# Side-chain swaps in a nanobody against an MmcQ/YjbR family protein

The nanobody covered a surface of loops, strands and helices on an MmcQ/YjbR family DNA-binding protein from Bacteroidales. The loops presented phenylalanine, tryptophan and histidine rings, while the strands and helices supplied positively charged lysines and arginines.

Target sequence: MVIFTESLNIEEVRDYCLAKPFVTEDMPFGDGYVTFRIAGKIFCCLPLARGRIVQLKWNPDEFDDVVETYSYVCQAWHWHKRHMIQFDFDESPIPDSVVQMLIDRSYQYVKGRLTKRQKAELGL

Starting nanobody: QVQLQESGGGLVQAGGSLRLSCAASGRTDSISVMGWFRQAPGKEREFVATIYWSSGKTYYTDSVKGRFTISRDNAKNTVYLQMNSLKPDDTAVYYCAASVPAYADYQDEIDYDYWGQGTQVTVSS

Predicted starting complex, target first:
């Protein structure tokens, strides 16, 4: 059995986001800035031109908790304060399960903020 | 630090046109994104149109594409929403909004820092 020692990579993060229900992908900030949306709202941004960084929409009421719990999580650059977190694979090893959990929480947060009309259109 | 003032709302017959204006004042050099949202009675506020300052890119909600046009006069720090072929379903209070951060989701109202008071648009049949 071959044990993979490689960290989760950006392509795997992209695939993980796209595998979630109702997710679309675009580049509203120009080349190299990939965003993932549920019903048109961004939950994840990959600023590929800046390195191996994942930026996630975050509940501002939970911002202090997440940055205190995970030393590698901080405020995302160039976004509204407390509304986006980020982590950088090149600065710290991050367990795959934690990466997936953070993405899941971001997705659920944005999904919960969809309008009644948007939720109905998706069968939610 | 930034104040937004809408104008140009009113009553118009279906098929008619209106032009909304939003004048920004204060520290306007920090604004990266401006747009319009609307709220019909008993409904949640929804995205209408946005313009990104640096790229000039514009985005519209599907129901207004081809009928509404957002534009900007950089010298006046003003954005406009030209609304053509108006329908009764366009009846709402229209809000101007602005974001300072360069990265903002144009569809997500929590990414907008400043909001106007709103201007009523009523489209009669």
């Amino acid at each position: 059995m071959v044990i993979f020692t490689e960290s989760l990579n950006i392509e795997e993060v992209r695939d993980y986001c796209l595998a979630k229900p109702f997710v679309t992908e675009d580049m509203p900030f120009g080349d190299g800035y990939v965003t993932f949306r549920i019903a048109g709202k961004i939950f994840c941004c990959l600023p590929l031109a800046r390195g191996r960084i994942v930026q996630l929409k975050w509940n501002p009421d939970e911002f202090d908790d997440v940055v205190e719990t995970y030393s590698y999580v901080c405020q995302a650059w160039h976004w509204h304060k407390r509304h986006m977190i980020q982590f950088d694979f090149d600065e710290s090893p991050i367990p795959d399960s934690v990466v997936q959990m953070l993405i899941d929480r971001s997705y659920q947060y944005v999904k919960g903020r969809l309008t009644k009309r948007q939720k109905a259109e998706l069968g939610l | 630090q930034v104040q937004l003032q809408e104008s140009g709302g009113g009553l118009v017959q279906a098929g008619g046109s209106l032009r909304l204006s939003c004048a920004a004042s204060g520290r306007t050099d920090s604004i990266s994104v401006m747009g319009w949202f609307r709220q019909a009675p008993g409904k949640e506020r929804e995205f209408v149109a946005t313009i990104y300052w640096s790229s000039g890119k514009t985005y519209y909600t599907d129901s207004v594409k081809g009928r509404f046009t957002i534009s900007r006069d950089n010298a006046k720090n003003t954005v406009y929403l030209q609304m053509n072929s108006l329908k009764p379903d366009d009846t709402a209070v229209y809000y101007c909004a602005a974001s300072v951060p360069a990265y903002a989701d144009y569809q997500d109202e929590i990414d907008y820092d400043y909001w106007g008071q709103g201007t009523q648009v009523t489209v009669s049949s």

Residues are numbered sequentially along each chain, not by an antibody convention. All structures and binding effects were computed rather than measured, so they may be mistaken. Each variant was compared with the reference, the best design up to that point, beginning with the starting nanobody.

## 1. Y103R and D108Q

Swapping Y103R and D108Q into the binder's CDR3 loop was predicted to destabilize the complex. Tyr103 had nestled against target Phe29, Tyr33, His78 and Trp79. Arginine kept those neighbours and traded a hydrogen bond to target Tyr33 for a salt bridge to Asp31. Asp108 had formed salt bridges with target Lys57 and Arg113, whereas neutral glutamine only grazed Arg113.

The binder also shifted, gaining CDR2 contacts but losing framework contacts with target Thr115, Lys116 and Arg117. The gains apparently failed to repay the losses, and the starting design remained the reference.

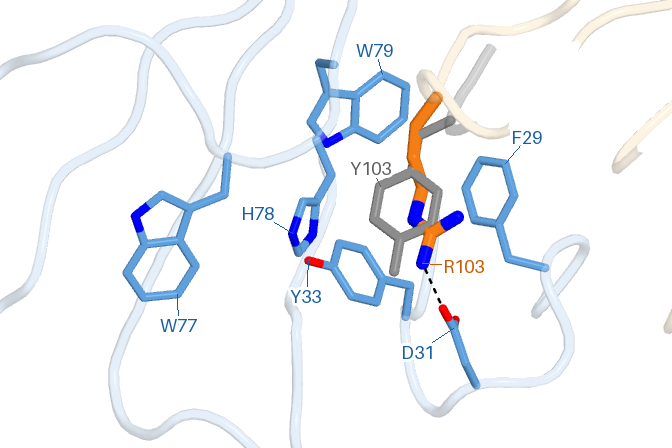
Y103R is shown with the old side chain gray, the new one orange, and target residues including Phe29, Asp31, Tyr33 and Trp79 blue. In every panel, a dashed line is a polar contact in that particular model; the discussion ignores those that don't recur across predictions.

## 2. P101G and D111V

Computed binding fell sharply with P101G and D111V, both in CDR3. Pro101 had rested against Trp79 and His80 in a target loop, and Asp111 had paired with target Lys57. The variant could not be placed reliably, leaving its contacts unknown. Glycine loosens a backbone and valine cannot form a salt bridge, so either swap could have contributed. Neither was kept.

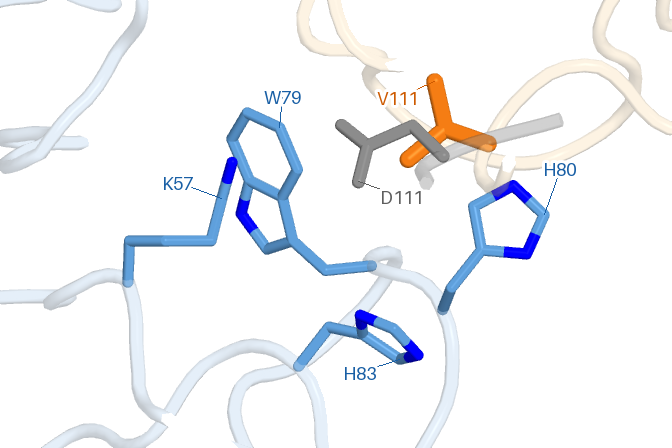
D111V is shown near target Lys57, Trp79, His80 and His83.

## 3. Y52K and Q107W

The variant with Y52K in CDR2 and Q107W in CDR3 ranked far lower. Tyr52 had leaned on target Phe29, but lysine found no lasting partner. Gln107 had hydrogen-bonded to the backbone of target Gly40, whereas tryptophan merely brushed that region.

Binder Tyr103 also lost its bond to target Tyr33, and binder Tyr106 left target Arg37, although binder Asp108 gained a salt bridge to target Lys41. Lost aromatic packing or awkward bulk may explain the decline. Both swaps were dropped.

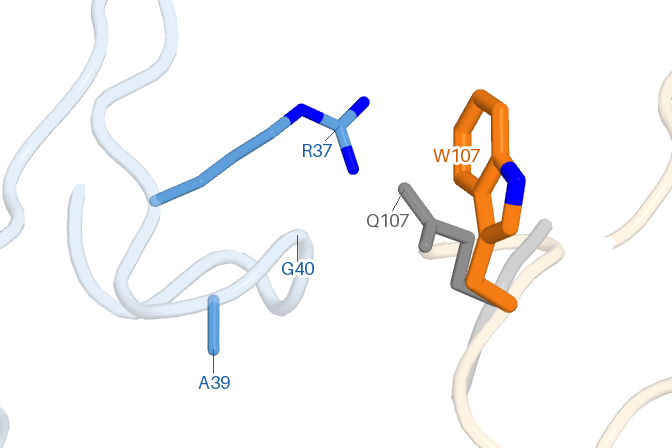
Q107W is shown beside target Arg37, Ala39 and Gly40.

## 4. Y103D and D108S

Together, Y103D and D108S had a strongly negative predicted effect. No dependable binding geometry emerged, so only the old contacts offered clues. A short, charged aspartate was probably a poor substitute for tyrosine among the target's rings, while serine lacked the charge that had paired with target Lys57 and Arg113. The reference stood.

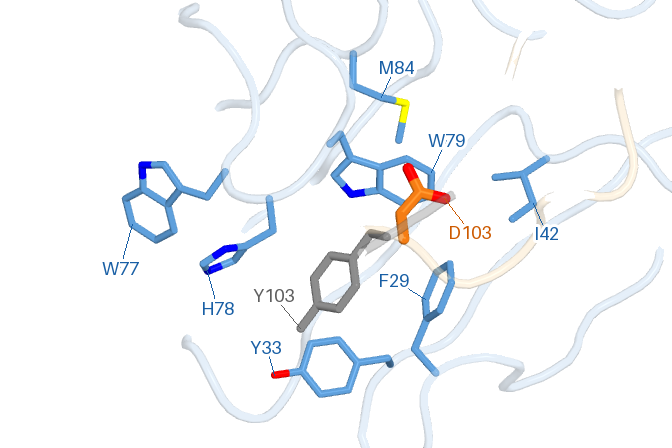
Y103D is shown near target Phe29, Tyr33, His78 and Trp79, with the variant laid onto the earlier design's pose.

## 5. Y103W and D111N

Y103W with D111N was predicted to destabilize the complex severely, and the binder's placement became uncertain. Both swaps looked conservative, yet each changed an important property. Tryptophan stayed aromatic but may have fitted poorly beside target Phe29 and Trp79. Asparagine preserved the approximate shape of Asp111 but removed the charge facing target Lys57. The two effects could not be separated, and neither swap was retained.

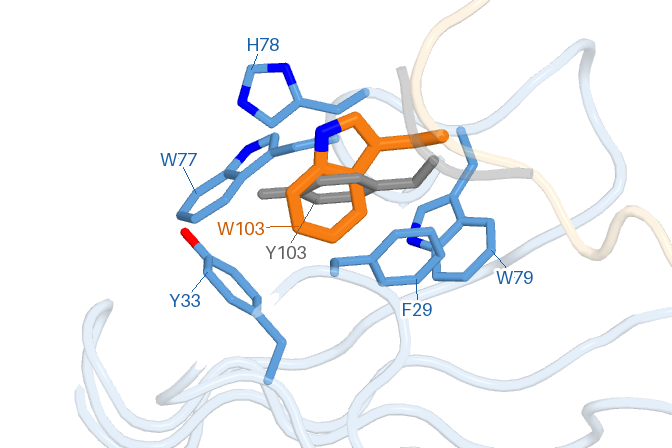
Y103W is shown among target Phe29, Tyr33, Trp77, His78 and Trp79.

## 6. S55N and D113Q

Computed binding went up with S55N in CDR2 and D113Q in CDR3. Neither serine nor asparagine at binder position 55 held a persistent target contact. Gln113 lay against target His80 as aspartate had, though without the hydrogen bond in this model.

Elsewhere, binder Ala102 gained a backbone hydrogen bond with target His78, while binder Tyr103 lost its bond to target Tyr33 and binder Tyr106 parted from target Arg37. These mixed changes did not clearly explain the improvement. The variant became the reference.

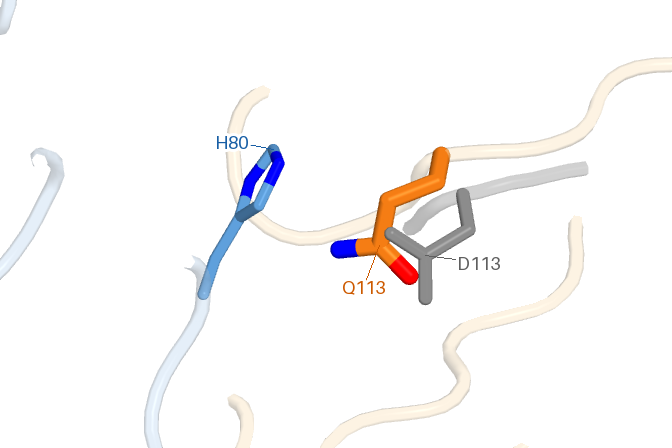
D113Q is shown next to target His80.

## 7. A102P and Q107N

The CDR3 swaps A102P and Q107N were predicted to stabilize the complex. Proline, which has no backbone NH, settled against target His78 where alanine had made a backbone hydrogen bond. Asparagine, shorter than glutamine, gave up packing against target Gly40 but still bonded to its backbone. Binder Tyr106 also returned to target Arg37.

Proline may have steadied the loop in a suitable shape, although the gain could be assigned only to the pair. Both swaps entered the reference.

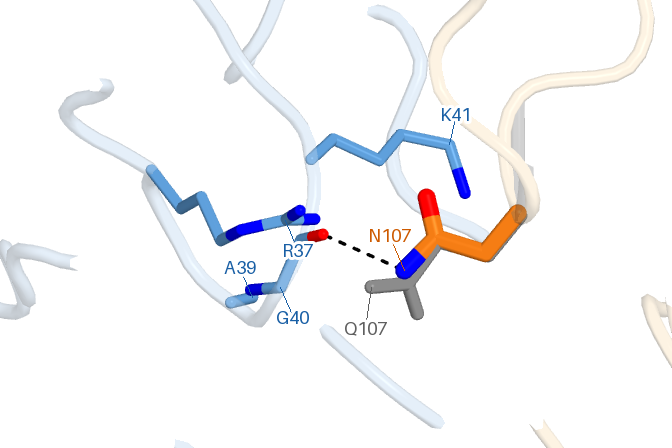
Q107N is shown with target Arg37, Ala39, Gly40 and Lys41.

## 8. P101G and I110L

With P101G and I110L in CDR3, the design ranked much lower. Glycine lost the hold that Pro101 had on target Trp79 and His80. Leu110 still met target Arg113 but lacked isoleucine's contact with target Tyr109 and its backbone hydrogen bond to target His80.

Glycine at 101 had also accompanied a steep fall in variant 2, suggesting that the target's rings needed a side chain to lie against, though neither variant isolated it. The pair was discarded.

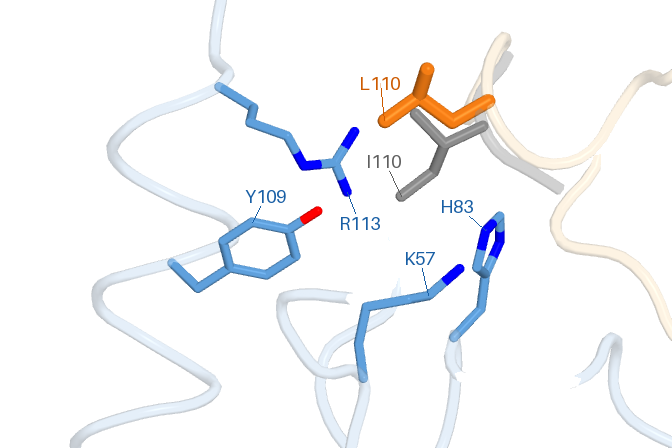
I110L is shown near target Lys57, His83, Tyr109 and Arg113.

## 9. P101T and Q113E

The predicted effect of P101T and Q113E was roughly neutral. Threonine preserved proline's contacts with target Trp79 and His80, so the proline ring itself seemed dispensable. Glu113 stayed against target His80 without the hydrogen bond that Gln113 made in the current reference.

Binder Ile110 lost its backbone bond to the same histidine, while binder Asn107 gained packing against target Gly40. With no clear net benefit, the reference was unchanged.

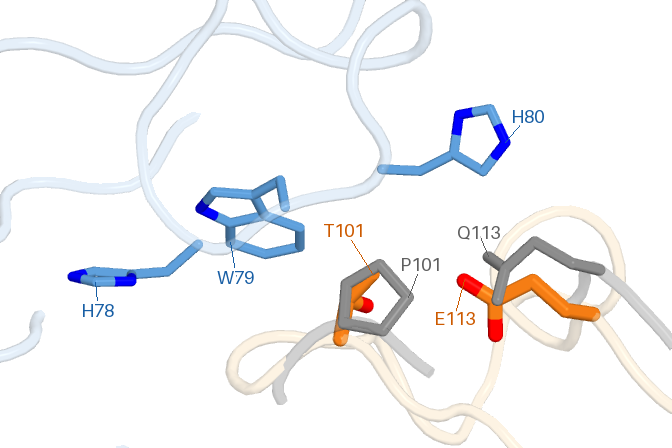
P101T and Q113E are shown beside target His78, Trp79 and His80.

## 10. P101W and A104L

Computed binding went down when CDR3 received P101W and A104L. Tryptophan kept the contacts with target Trp79 and His80 and extended to His78 and Lys81. Leu104, like alanine, only skimmed target Phe29 and Trp79. The backbone hydrogen bond of binder Ile110 moved from target His80 to His83.

Broader contact thus did not ensure a better design. The added bulk may have disturbed the loop, but the contacts gave no clear cause. Neither swap was kept.

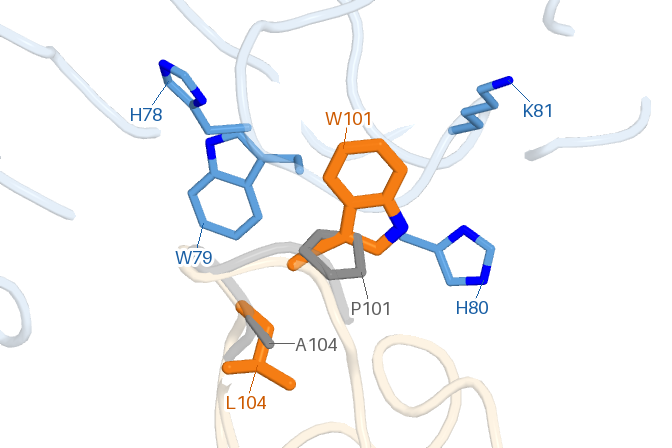
P101W and A104L are shown with target His78, Trp79, His80 and Lys81.

## 11. K57L and I110V

K57L in the binder's CDR2 and I110V in its CDR3 had a positive predicted effect. Binder position 57 stayed peripheral, with lysine glancing off target Met27 and Pro28, and leucine off Pro28 and Phe29. Nearby, binder Tyr59 gained packing against target Pro28.

Val110 retained the backbone bond to target His80 and the contact with Arg113, while exchanging target Tyr109 for His83. Removing a positive charge near a basic target may have helped, as may the altered packing. This variant became the reference.

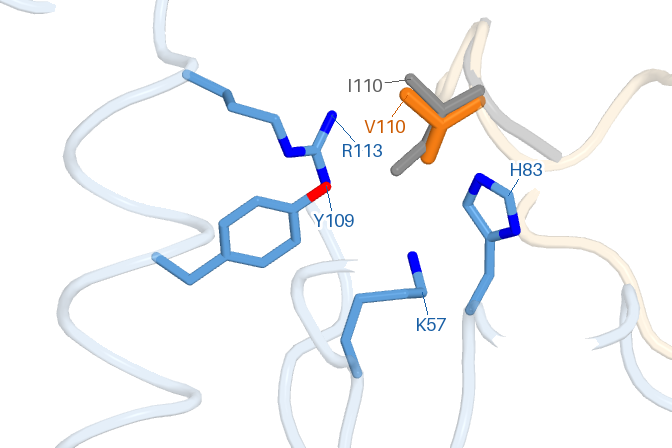
I110V is shown among target Lys57, His83, Tyr109 and Arg113.

## 12. Y59Q and N107D

Combining Y59Q in CDR2 with N107D in CDR3 sent computed binding steeply down, with no trustworthy model of the complex. Tyr59 had lain against target Pro28 and hydrogen-bonded to its backbone, and Asn107 had bonded to the backbone of target Gly40.

Glutamine offered no flat ring for the proline, and aspartate could not donate a hydrogen bond as an amide can. Either loss might have mattered. Both swaps were set aside.

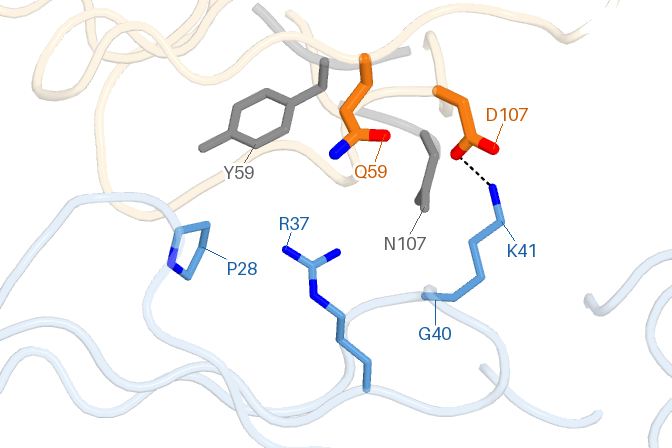
N107D and Y59Q are shown with target Pro28, Arg37, Gly40 and Lys41.

## 13. D105K and V110P

The CDR3 pair D105K and V110P was predicted to destabilize the complex greatly. Asp105 had formed a salt bridge with target Arg37 and engaged target Ile42 through packing and a hydrogen bond to its backbone. Val110 had bonded through its own backbone to target His80.

The new contacts could not be established. Lysine plausibly repelled the arginine, and proline may have disrupted the backbone geometry at 110. The reference was retained.

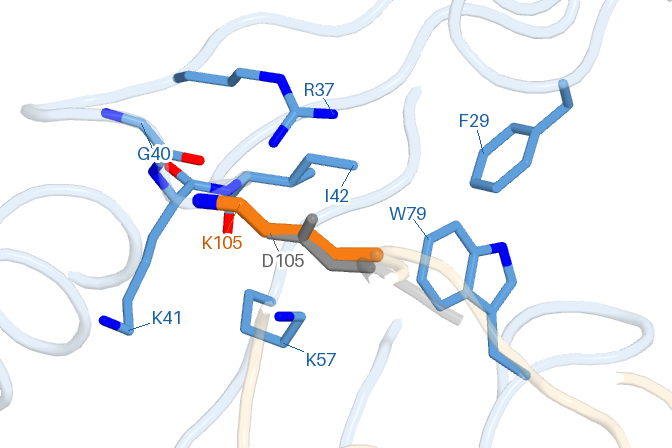
D105K is shown near target Arg37, Lys41, Ile42 and Lys57, with the variant superimposed on the earlier design's pose.

## 14. D105P and D108S

The variant carrying D105P and D108S ranked far below the reference and had no reliable orientation on the target. It removed the carboxylates that had engaged target Arg37, Lys57 and Arg113. Weaker charge complementarity was a likely cause, consistent with earlier losses of these aspartates, although proline could also have distorted CDR3. Neither swap was carried forward.

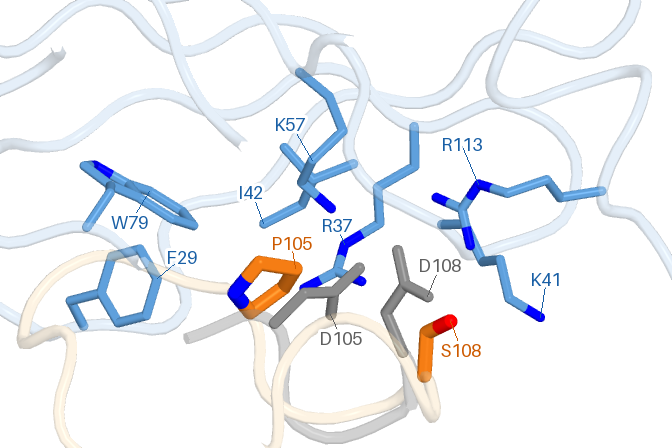
D105P and D108S are shown near target Arg37, Lys41, Lys57 and Arg113, with the variant laid onto the earlier design's pose.

## 15. N107P and V110I

Computed binding was essentially unchanged by N107P and V110I. Proline gave up the hydrogen bond to target Gly40 and made only faint contact there, while binder Asp108 lost its packing against target Lys41. Isoleucine reproduced valine's contacts with target His80, His83 and Arg113.

The Gly40 bond therefore appeared dispensable in this setting, so its loss alone was unlikely to explain variants 3 and 12. The reference stayed in place.

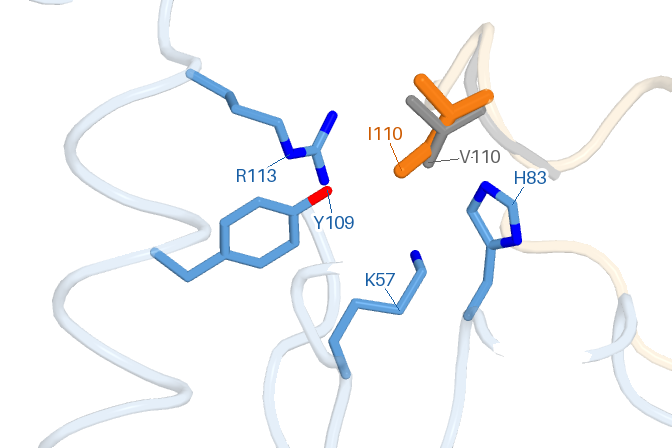
V110I is shown beside target Lys57, His83, Tyr109 and Arg113.

## 16. Y103W and D105Y

For Y103W with D105Y, the predicted effect was large and negative, and no credible arrangement was found. In the reference, Tyr103 sat among the target's rings and hydrogen-bonded to target Asp31 and Arg50. Tryptophan changed the ring shape and removed the hydroxyl, while tyrosine at 105 removed the charge facing target Arg37. Crowding or lost polar pairing could have been responsible. Both swaps were rejected.

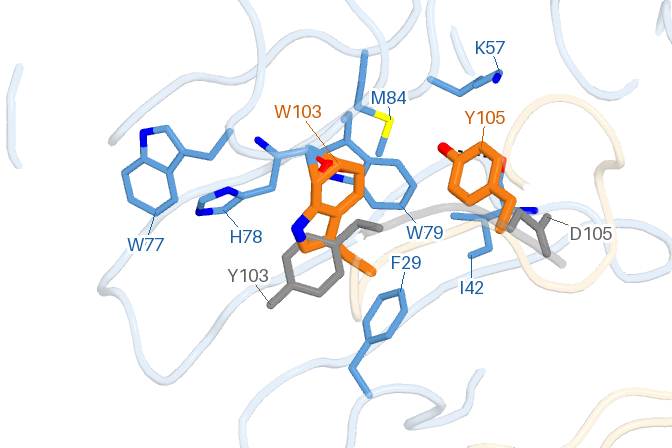
Y103W and D105Y are shown among target Phe29, Ile42, Lys57, His78 and Trp79.

## The final design

Variant 11 was the best overall and ranked far above the start in predicted binding. It carried S55N, K57L, A102P, Q107N, I110V and D113Q, and its interface was modelled with confidence.

Final sequence: QVQLQESGGGLVQAGGSLRLSCAASGRTDSISVMGWFRQAPGKEREFVATIYWSNGLTYYTDSVKGRFTISRDNAKNTVYLQMNSLKPDDTAVYYCAASVPPYADYNDEVDYQYWGQGTQVTVSS

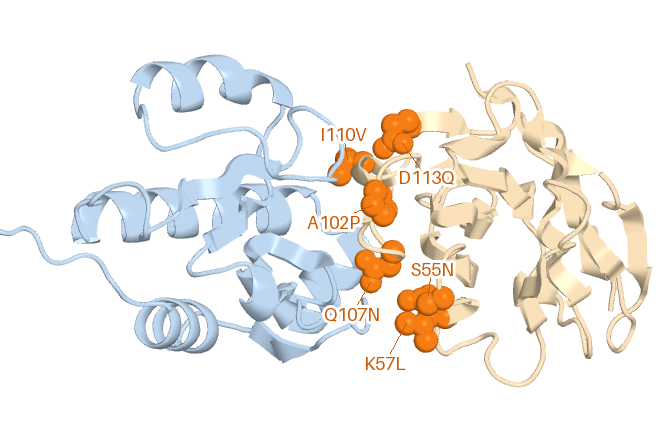
The final complex is shown with the target pale blue, the binder pale orange, and side chains that differ from the start as orange spheres.

## What the predictions favored

The predictions favored a CDR3 that matched both the aromatic and the basic parts of the target. Binder Tyr103 lay against target Phe29, Tyr33, His78 and Trp79. Binder Asp105 paired with target Arg37, binder Asp108 with target Lys57 and Arg113, and binder Asp111 with that same lysine. Every variant that replaced one of these binder residues ranked lower, although swaps always came in pairs, so individual preferences remained inferences.

Around this core, the models favored proline or threonine at binder position 101, proline at 102, and a beta-branched valine or isoleucine at 110. Position 107 accepted compact, neutral asparagine or proline, and 113 accepted glutamine or glutamate against target His80. Binder Tyr52 and Tyr59 supplied rings for target Phe29 and Pro28, while framework Glu44 reached target Thr115 and Lys116.

The changes to avoid in the binder, by these predictions, were removing or reversing the charges at 105, 108 and 111, replacing the tyrosines at 52, 59 and 103, and introducing glycine or tryptophan at 101, tryptophan or aspartate at 107, or leucine or proline at 110.